Student: The site on this target, a DUF2489 domain-containing protein, has a tryptophan set in a mostly helical surface. How does the nanobody meet it?

Target: MNEREMTERRRLVELAHAMLDGKLSFLEGAVQVHAIKNRLIGIAERDPDFDAFLTIMSETDHLPLEAQRLLWAPEALARLEPEFKRTEEWAKSFAPQACRKLIARFDTVGGESDDA

Starting nanobody: QVQLAESGGGLVQPGGSLRLSCSASGGLFPSYVIGWYRQAPGKQRELVASIFIASVYLTNYADSVKGRFTISRDNVEKRVYLEMNNLKPEDTAVYYCNADGPRSDYWGQGTQVTVSS

Computed backbone of the complex, before any changes:
């Protein structure tokens, strides 16, 4: 495993921990997890440890996140806030376990083999 | 609008087993979390078990039912089951199916489970 792959795996584990610790929303974290998945080698298109994050991202692509929020009028953001909160609560019902599965799989010491 | 239908409740002796079934009108969307909740008289409704439809490995259980209850998805009939084994009197309640989506959730009407000798 090369140095670039190790860096991406470490970032993935860090994102999962940040979501579990409440430092990163599940909506924000799903976008970043998906981006890392696309840079990893040997991950299937339909991977059960990543599918939850793809689902979150797919259901929330209409919601402005972090930097995008600066492009929206405050009144528009206020109208969306109840939906953002509700959707985050939905993600919270399954995403913590998905985060723990990513950590178990991609932690360099105890990680699973990338070979099936 | 999603309509949920529960079945499988009934009267059973302690140590017995039941299997509850939940189906959704229009099928089970990948974004749904299907949960079984229960409510005994005079108590608040509590989560028993849940499953994320997009990934069958993402399940949760209340501590009181771990090792006795199993939640699962049937891909063919598009149903979610709650297999309840080694039933105890404290499992007596109305059991409700819930479909929790990103923007709203939906509830079934409930099915009675009674565990009594």
């Amino acid at each position: 495993m090369n140095e670039r792959e190790m860096t991406e795996r470490r970032r993935l584990v860090e994102l999962a921990h940040a979501m579990l610790d409440g430092k990163l929303s599940f909506l924000e974290g799903a976008v970043q997890v998906h981006a890392i998945k696309n840079r990893l080698i040997g991950i299937a298109e339909r991977d059960p440890d990543f599918d939850a994050f793809l689902t979150i991202m797919s259901e929330t692509d209409h919601l402005p996140l972090e930097a995008q929020r600066l492009l929206w009028a405050p009144e528009a953001l206020a109208r969306l806030e109840p939906e953002f909160k509700r959707t985050e609560e939905w993600a919270k019902s399954f995403a913590p376990q998905a985060c723990r599965k990513l950590i178990a799989r991609f932690d360099t010491v105890g990680g699973e083999s990338d070979d099936a | 609008q999603v309509q949920l239908a529960e079945s499988g409740g009934g009267l059973v002796q302690p140590g017995g087993s039941l299997r509850l079934s939940c189906s959704a009108s229009g099928g089970l969307f990948p974004s749904y979390v299907i949960g079984w909740y229960r409510q005994a008289p005079g108590k608040q409704r509590e989560l028993v078990a849940s499953i994320f439809i997009a990934s069958v490995y993402l399940t949760n259980y209340a501590d009181s039912v771990k090792g006795r209850f199993t939640i699962s998805r049937d891909n063919v009939e598009k149903r979610v089951y709650l297999e309840m084994n080694n039933l105890k009197p404290e499992d007596t309640a109305v059991y409700y199916c819930n479909a929790d989506g990103p923007r709203s959730d939906y509830w079934g009407q409930g099915t009675q489970v009674t565990v009594s000798s």

Tutor: That is target W90, and the binder reaches it with S31 in CDR1 and P102 in CDR3, numbering sequentially along each chain. CDR3 also forms salt bridges, from D100 to target R86 and from R103 to target E59, while CDR2 lays F52 and L58 against the helices. All structures and binding outcomes here are computational estimates, with no measurements behind them.

Student: What happens in the first trial, A54Y+L58F+D100E+D105E?

Tutor: It is predicted to bind far worse. Binder L58 originally rests against target Q97, A98 and K101, and binder A54 grazes target D51 and T55. Aromatic rings may crowd those spots, but the variant cannot be placed reliably, so the cause is uncertain.

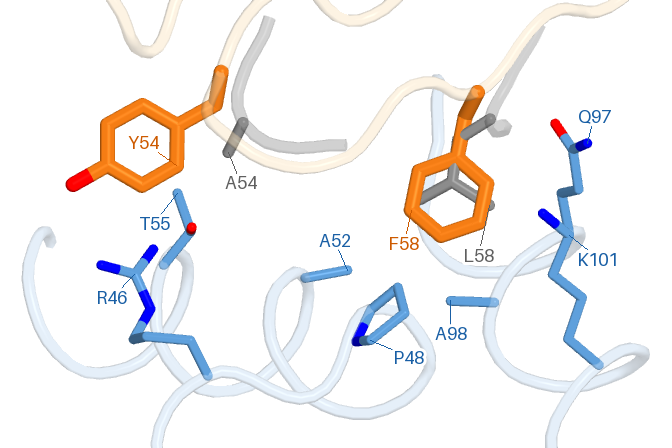
L58F and A54Y near target A52, T55, Q97 and K101, with old side chains gray, new ones orange and target residues blue. The close-ups each come from a single predicted structure, whose polar contacts are dashed; the description keeps to bonds found in a majority of the models.

Student: And F52L+S55L+L58Y+T59S, all in CDR2?

Tutor: The modelled interaction gets much weaker. Binder F52 spans target A52, T55 and F94, whereas leucine reaches only F94. The new L55 and Y58 add contacts, but framework N60 loses its hydrogen bond to target S93. The gains apparently cannot cover the losses.

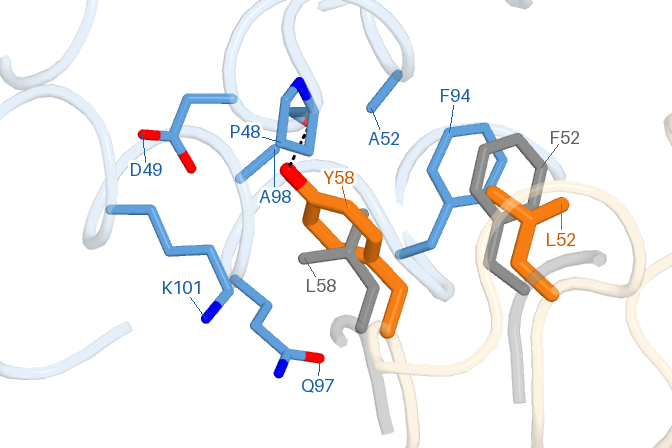
L58Y and F52L with target P48, A52, F94 and K101.

Student: What about I53L+Y57H in the same loop?

Tutor: This is predicted to bind better and becomes the best design so far. Binder Y57 simply leans on target P48; histidine also hydrogen-bonds to its backbone and touches target K101. Binder F52 gains target W90, and binder A54 settles against target T55. Position 53 makes no lasting contact either way, though it could influence loop shape.

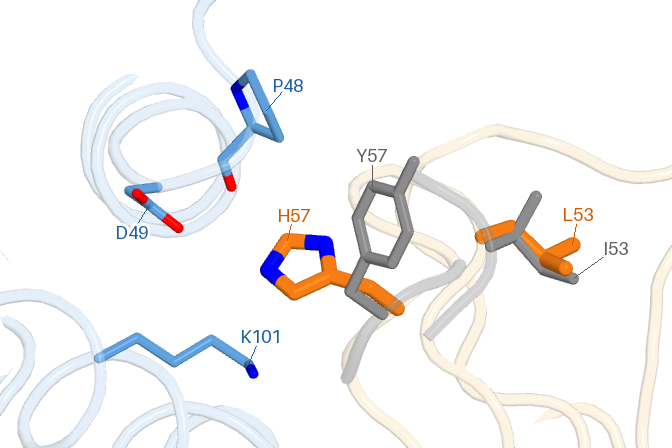
Y57H and I53L with target P48, D49 and K101.

Student: With those carried forward, how does H57R+G101R+S104G fare?

Tutor: It is expected to hurt. Binder R57 stays against target P48 but lacks histidine's hydrogen bond and K101 contact. In CDR3, R101 gains a salt bridge to target E59, while G104 loses a backbone hydrogen bond to target R86.

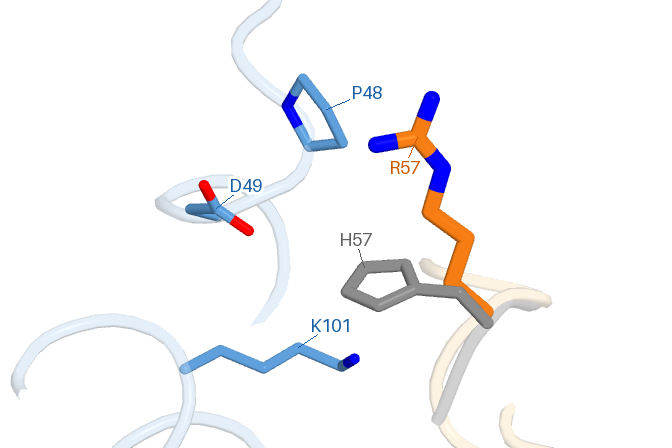
H57R beside target P48, D49 and K101.

Student: And S31A+G101R+S104G?

Tutor: The prediction is worse binding. Binder A31 keeps serine's contacts with target E59 and W90, and R101 pairs with E59. However, G104 only brushes target R86, and binder H57, though unchanged, lets go of target P48.

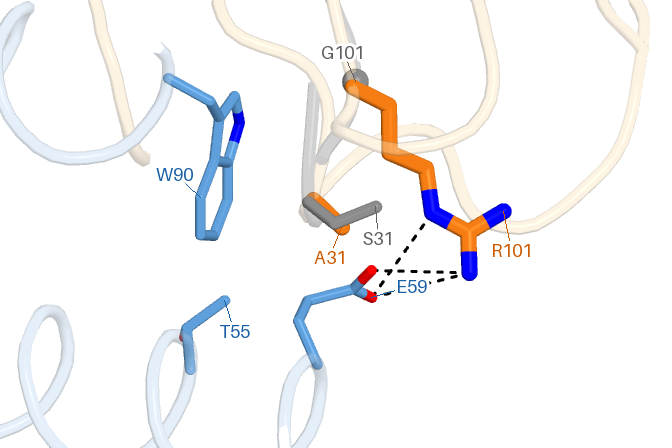
S31A and G101R with target T55, E59 and W90.

Student: What does A54V+T59S+G101W+R103Y do?

Tutor: It greatly weakens the modelled interaction, leaving no dependable pose. Tyrosine cannot reproduce binder R103's salt bridge to target E59, and tryptophan adds a rigid bulk where glycine had no side chain. Either could contribute, as could the CDR2 substitutions.

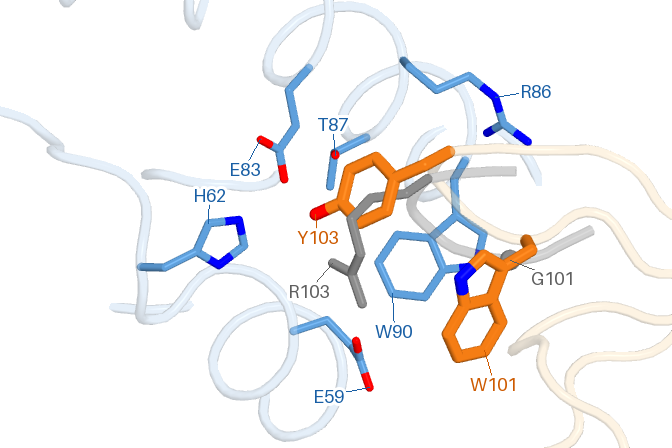
R103Y and G101W, laid onto the earlier design's pose, with target E59, E83, R86 and W90.

Student: How about V33P+L58Q+P102V+S104R?

Tutor: It is predicted to bind much worse, and its new contacts are uncertain. Binder V33 had covered target F94, L58 target A98, and P102 target W90. Reshaping these nonpolar contacts may be costly, and R104 could bring positive charge near target R86.

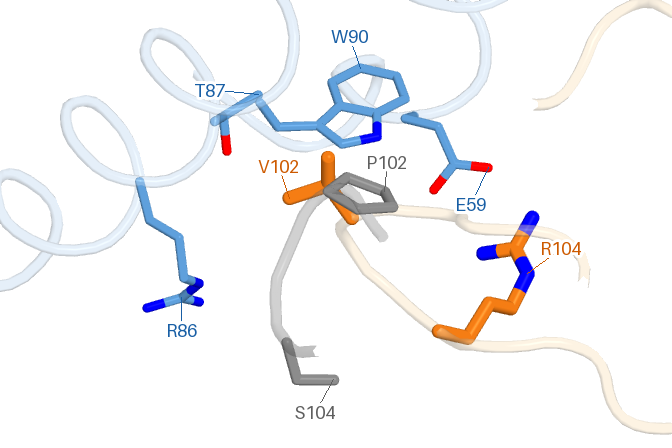
P102V and S104R with target E59, R86, T87 and W90.

Student: And F52L+H57V+P102R+S104G?

Tutor: That is expected to hurt badly, and no trustworthy arrangement emerges. Binder F52 and P102 both touch target W90 in the best design so far, so replacing their rings plausibly spoils that fit. Valine also lacks the polar side chain H57 offers target P48.

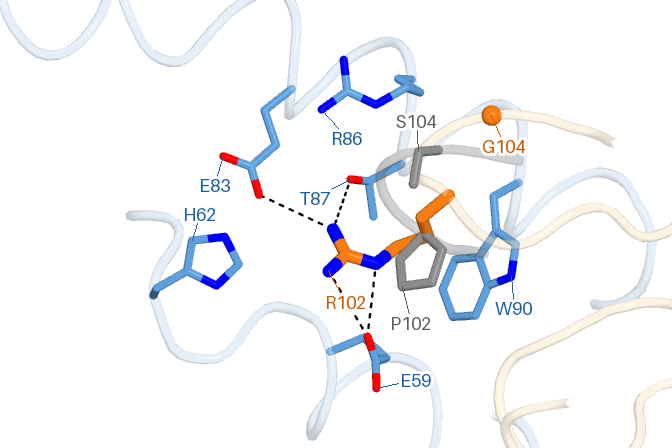
P102R and S104G among target E59, R86, T87 and W90.

Student: What comes of S31E+G101D+R103N?

Tutor: A far weaker modelled interaction, with no reliable placement. Binder S31 and R103 both contact target E59. Adding acids nearby while removing arginine's positive charge probably turns attraction into repulsion.

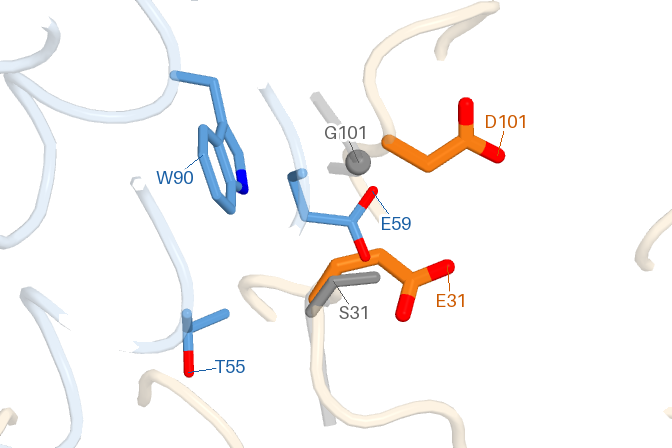
S31E and G101D, superimposed on the earlier design's pose, with target T55, E59 and W90.

Student: Next, F52R+S55D+P102T+R103L?

Tutor: Predicted binding is far worse, and the pose is unresolved. Arginine puts a charge where binder F52 meets target W90 and F94, while leucine removes the charge facing target E59. Both look mismatched, though binder P102's ring is lost too.

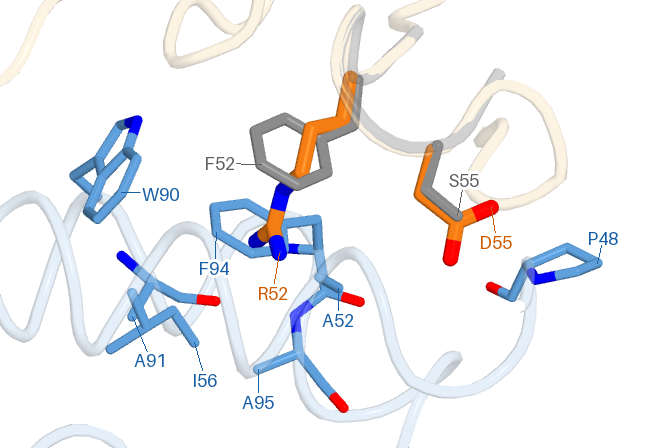
F52R and S55D, laid onto the earlier design's pose, with target P48, A52, W90 and F94.

Student: And F52L+A54G+P102N?

Tutor: The modelled interaction weakens sharply, with no pose firm enough to interpret. Glycine removes the methyl group of binder A54, which lay against target T55, and the other substitutions replace the rings beside target W90. Lost nonpolar contact is a likely explanation.

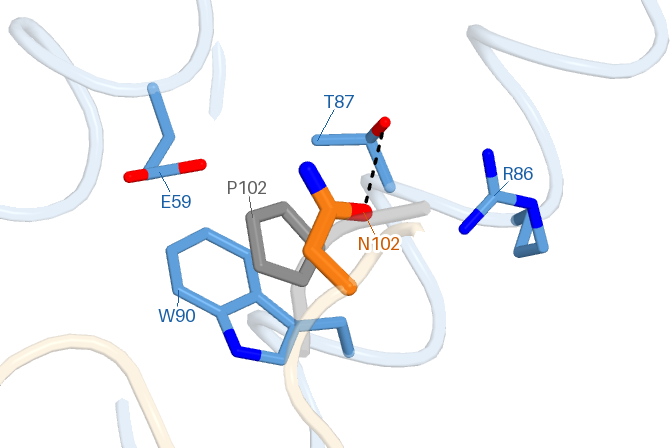
P102N with target E59, R86, T87 and W90.

Student: What about R103L+S104D in CDR3?

Tutor: The pair is expected to hurt greatly. Aspartate might seem a good partner for target R86, but no credible pose supports that. Leucine gives up binder R103's salt bridge to target E59, again suggesting that this patch prefers positive charge.

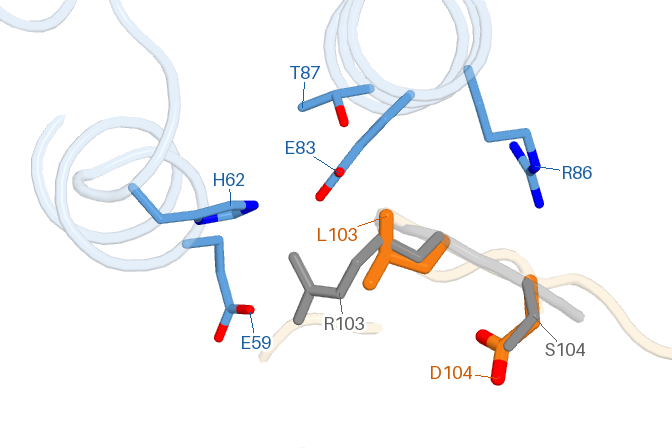
R103L and S104D with target E59, H62, E83 and R86.

Student: How does V56E+H57R+S104G compare?

Tutor: It is predicted to bind worse than the best design so far. Binder position 56 has no stable contact before or after, and G104 keeps the backbone bond to target R86 this time. The visible losses are in CDR2: R57 retains only its contact against target P48, without the hydrogen bond, and F52 leaves target W90.

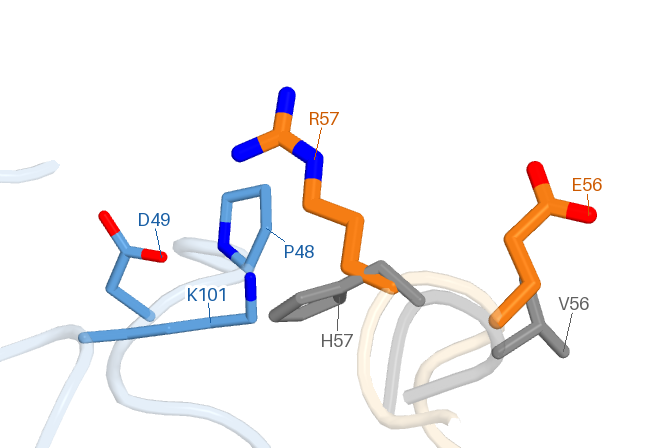
H57R and V56E with target P48, D49 and K101.

Student: And S31A+G101R?

Tutor: Predicted binding is essentially unchanged, so the pair is not kept. Binder R101 gains a salt bridge to target E59, while hydrogen bonds to target P48 and R86 disappear. The earlier variant with S104G added fares worse, so glycine there seems costly in this setting.

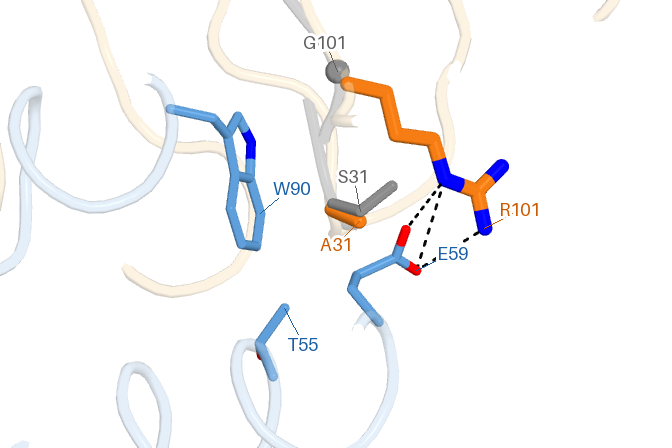
S31A and G101R beside target T55, E59 and W90.

Student: What does A54I+S55D+L58F+D100Y give?

Tutor: A weaker modelled interaction. Binder D55 gains a salt bridge to target K101, F58 keeps leucine's partners, and Y100 trades its salt bridge to target R86 for broad contact along that helix. But binder I54 loosens from target T55, F52 from target W90, and H57 from target P48. New contacts may be coming at the expense of CDR2's fit.

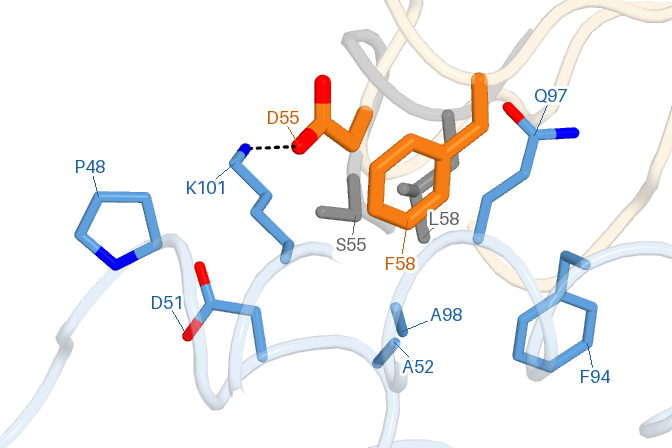
L58F and S55D with target P48, Q97, A98 and K101.

Student: And S55D+P102N?

Tutor: It is predicted to bind much worse. Binder D55 pairs with target K101, and N102 still contacts target T87 and W90 but loses E59. Meanwhile, binder A54 and H57 come away from target T55 and P48. Proline's rigidity may help seat the whole binder, though this trial does not isolate it.

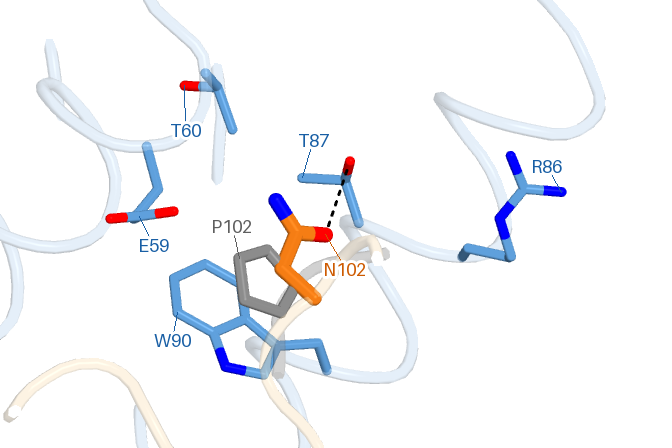
P102N among target E59, T60, T87 and W90.

Student: What about F52N+H57R+G101R+S104G?

Tutor: This set is expected to hurt severely, and its position on the target is uncertain. Small, polar asparagine is probably a poor replacement for binder F52's ring against target A52, T55, W90 and F94.

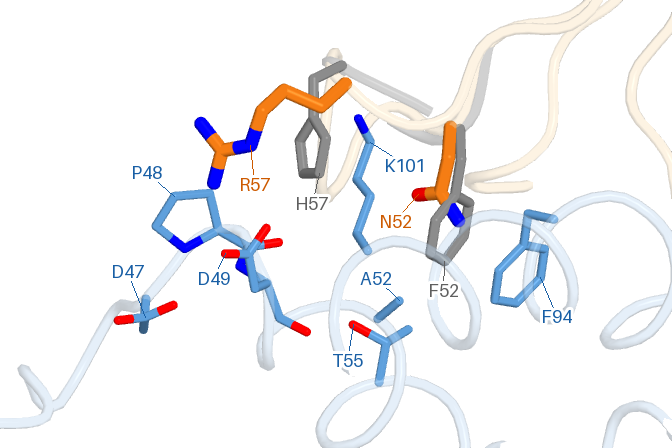
F52N and H57R, overlaid on the earlier design's pose, with target P48, D49, A52 and F94.

Student: And S31A+S55D+H57R+G101R?

Tutor: The modelled interaction gets stronger, making this the best design so far. Binder R57 now keeps the hydrogen bond to target P48 and adds a salt bridge to target D49, despite lying near positive K101. Binder R101 takes over from R103 in pairing with target E59, and A31 preserves serine's contacts.

Since S31A+G101R alone is about neutral, adding S55D+H57R appears to make the difference. Binder D55 only skims target P48, but its negative charge might help position R57.

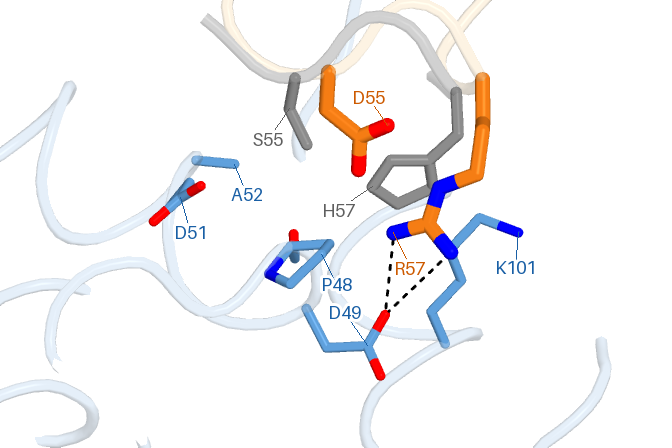
H57R and S55D with target P48, D49, D51 and K101.

Student: Building on that design, what does F29S+S104G+D105N do?

Tutor: It is expected to help, and all three substitutions are kept. Binder position 29 in CDR1 has no lasting contact either way, and positions 104 and 105 lose their faint touch on target R86. Binder F52 regains target W90, but D100 and R101 lose their bonds to target R86. The contacts do not clearly explain the gain.

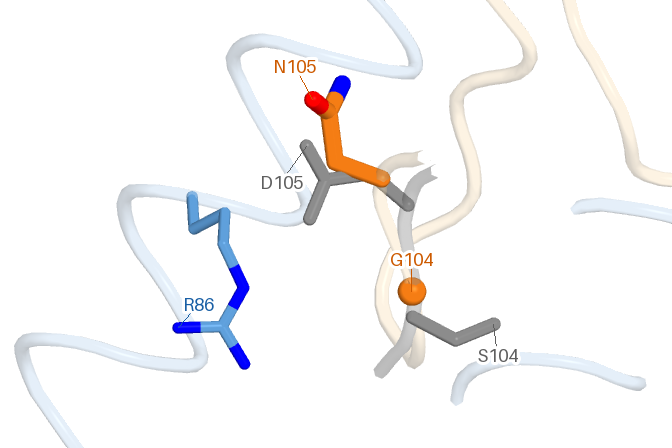
S104G and D105N with target R86.

Student: Which design is best overall?

Tutor: That one, which is predicted to bind far better than the start and has a confidently modelled interface. It carries F29S+S31A+I53L+S55D+Y57R+G101R+S104G+D105N.

Final nanobody: QVQLAESGGGLVQPGGSLRLSCSASGGLSPAYVIGWYRQAPGKQRELVASIFLADVRLTNYADSVKGRFTISRDNVEKRVYLEMNNLKPEDTAVYYCNADRPRGNYWGQGTQVTVSS

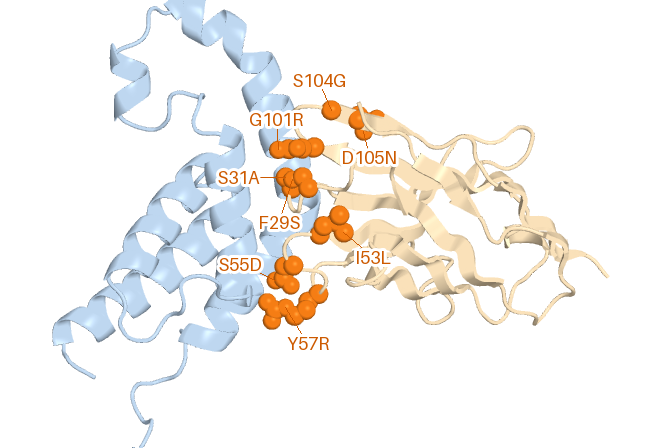
The whole final complex, with the target pale blue, the binder pale orange and side chains that differ from the start as orange spheres.

Student: So what does this target want from a binder?

Tutor: The predictions favor a nonpolar center with complementary charges on either side. Binder F52 and P102 lie against target W90, while V33, F52 and L58 cover target F94. Keep the aromatic ring at 52 and the proline at 102: every variant replacing either is predicted to bind far worse, although always alongside other substitutions. Leucine at 58 and a small alanine at 54 are also the favored choices. Binder position 31 accepts serine or alanine, presumably because it bonds to target W90 through its backbone.

Around that center, the predictions favor arginines at binder 101 and 103, facing target E59. Position 57 suits a side chain that hydrogen-bonds to target P48's backbone; arginine, accompanied by D55, also reaches target D49. Binder T59 and N60 add hydrogen bonds to target Q97 and S93.

They argue against bringing acids toward target E59, removing binder R103, or enlarging several CDR2 side chains at once. They also favor judging substitutions in context, since H57R, S55D and S104G each appear in both weaker and stronger modelled interactions.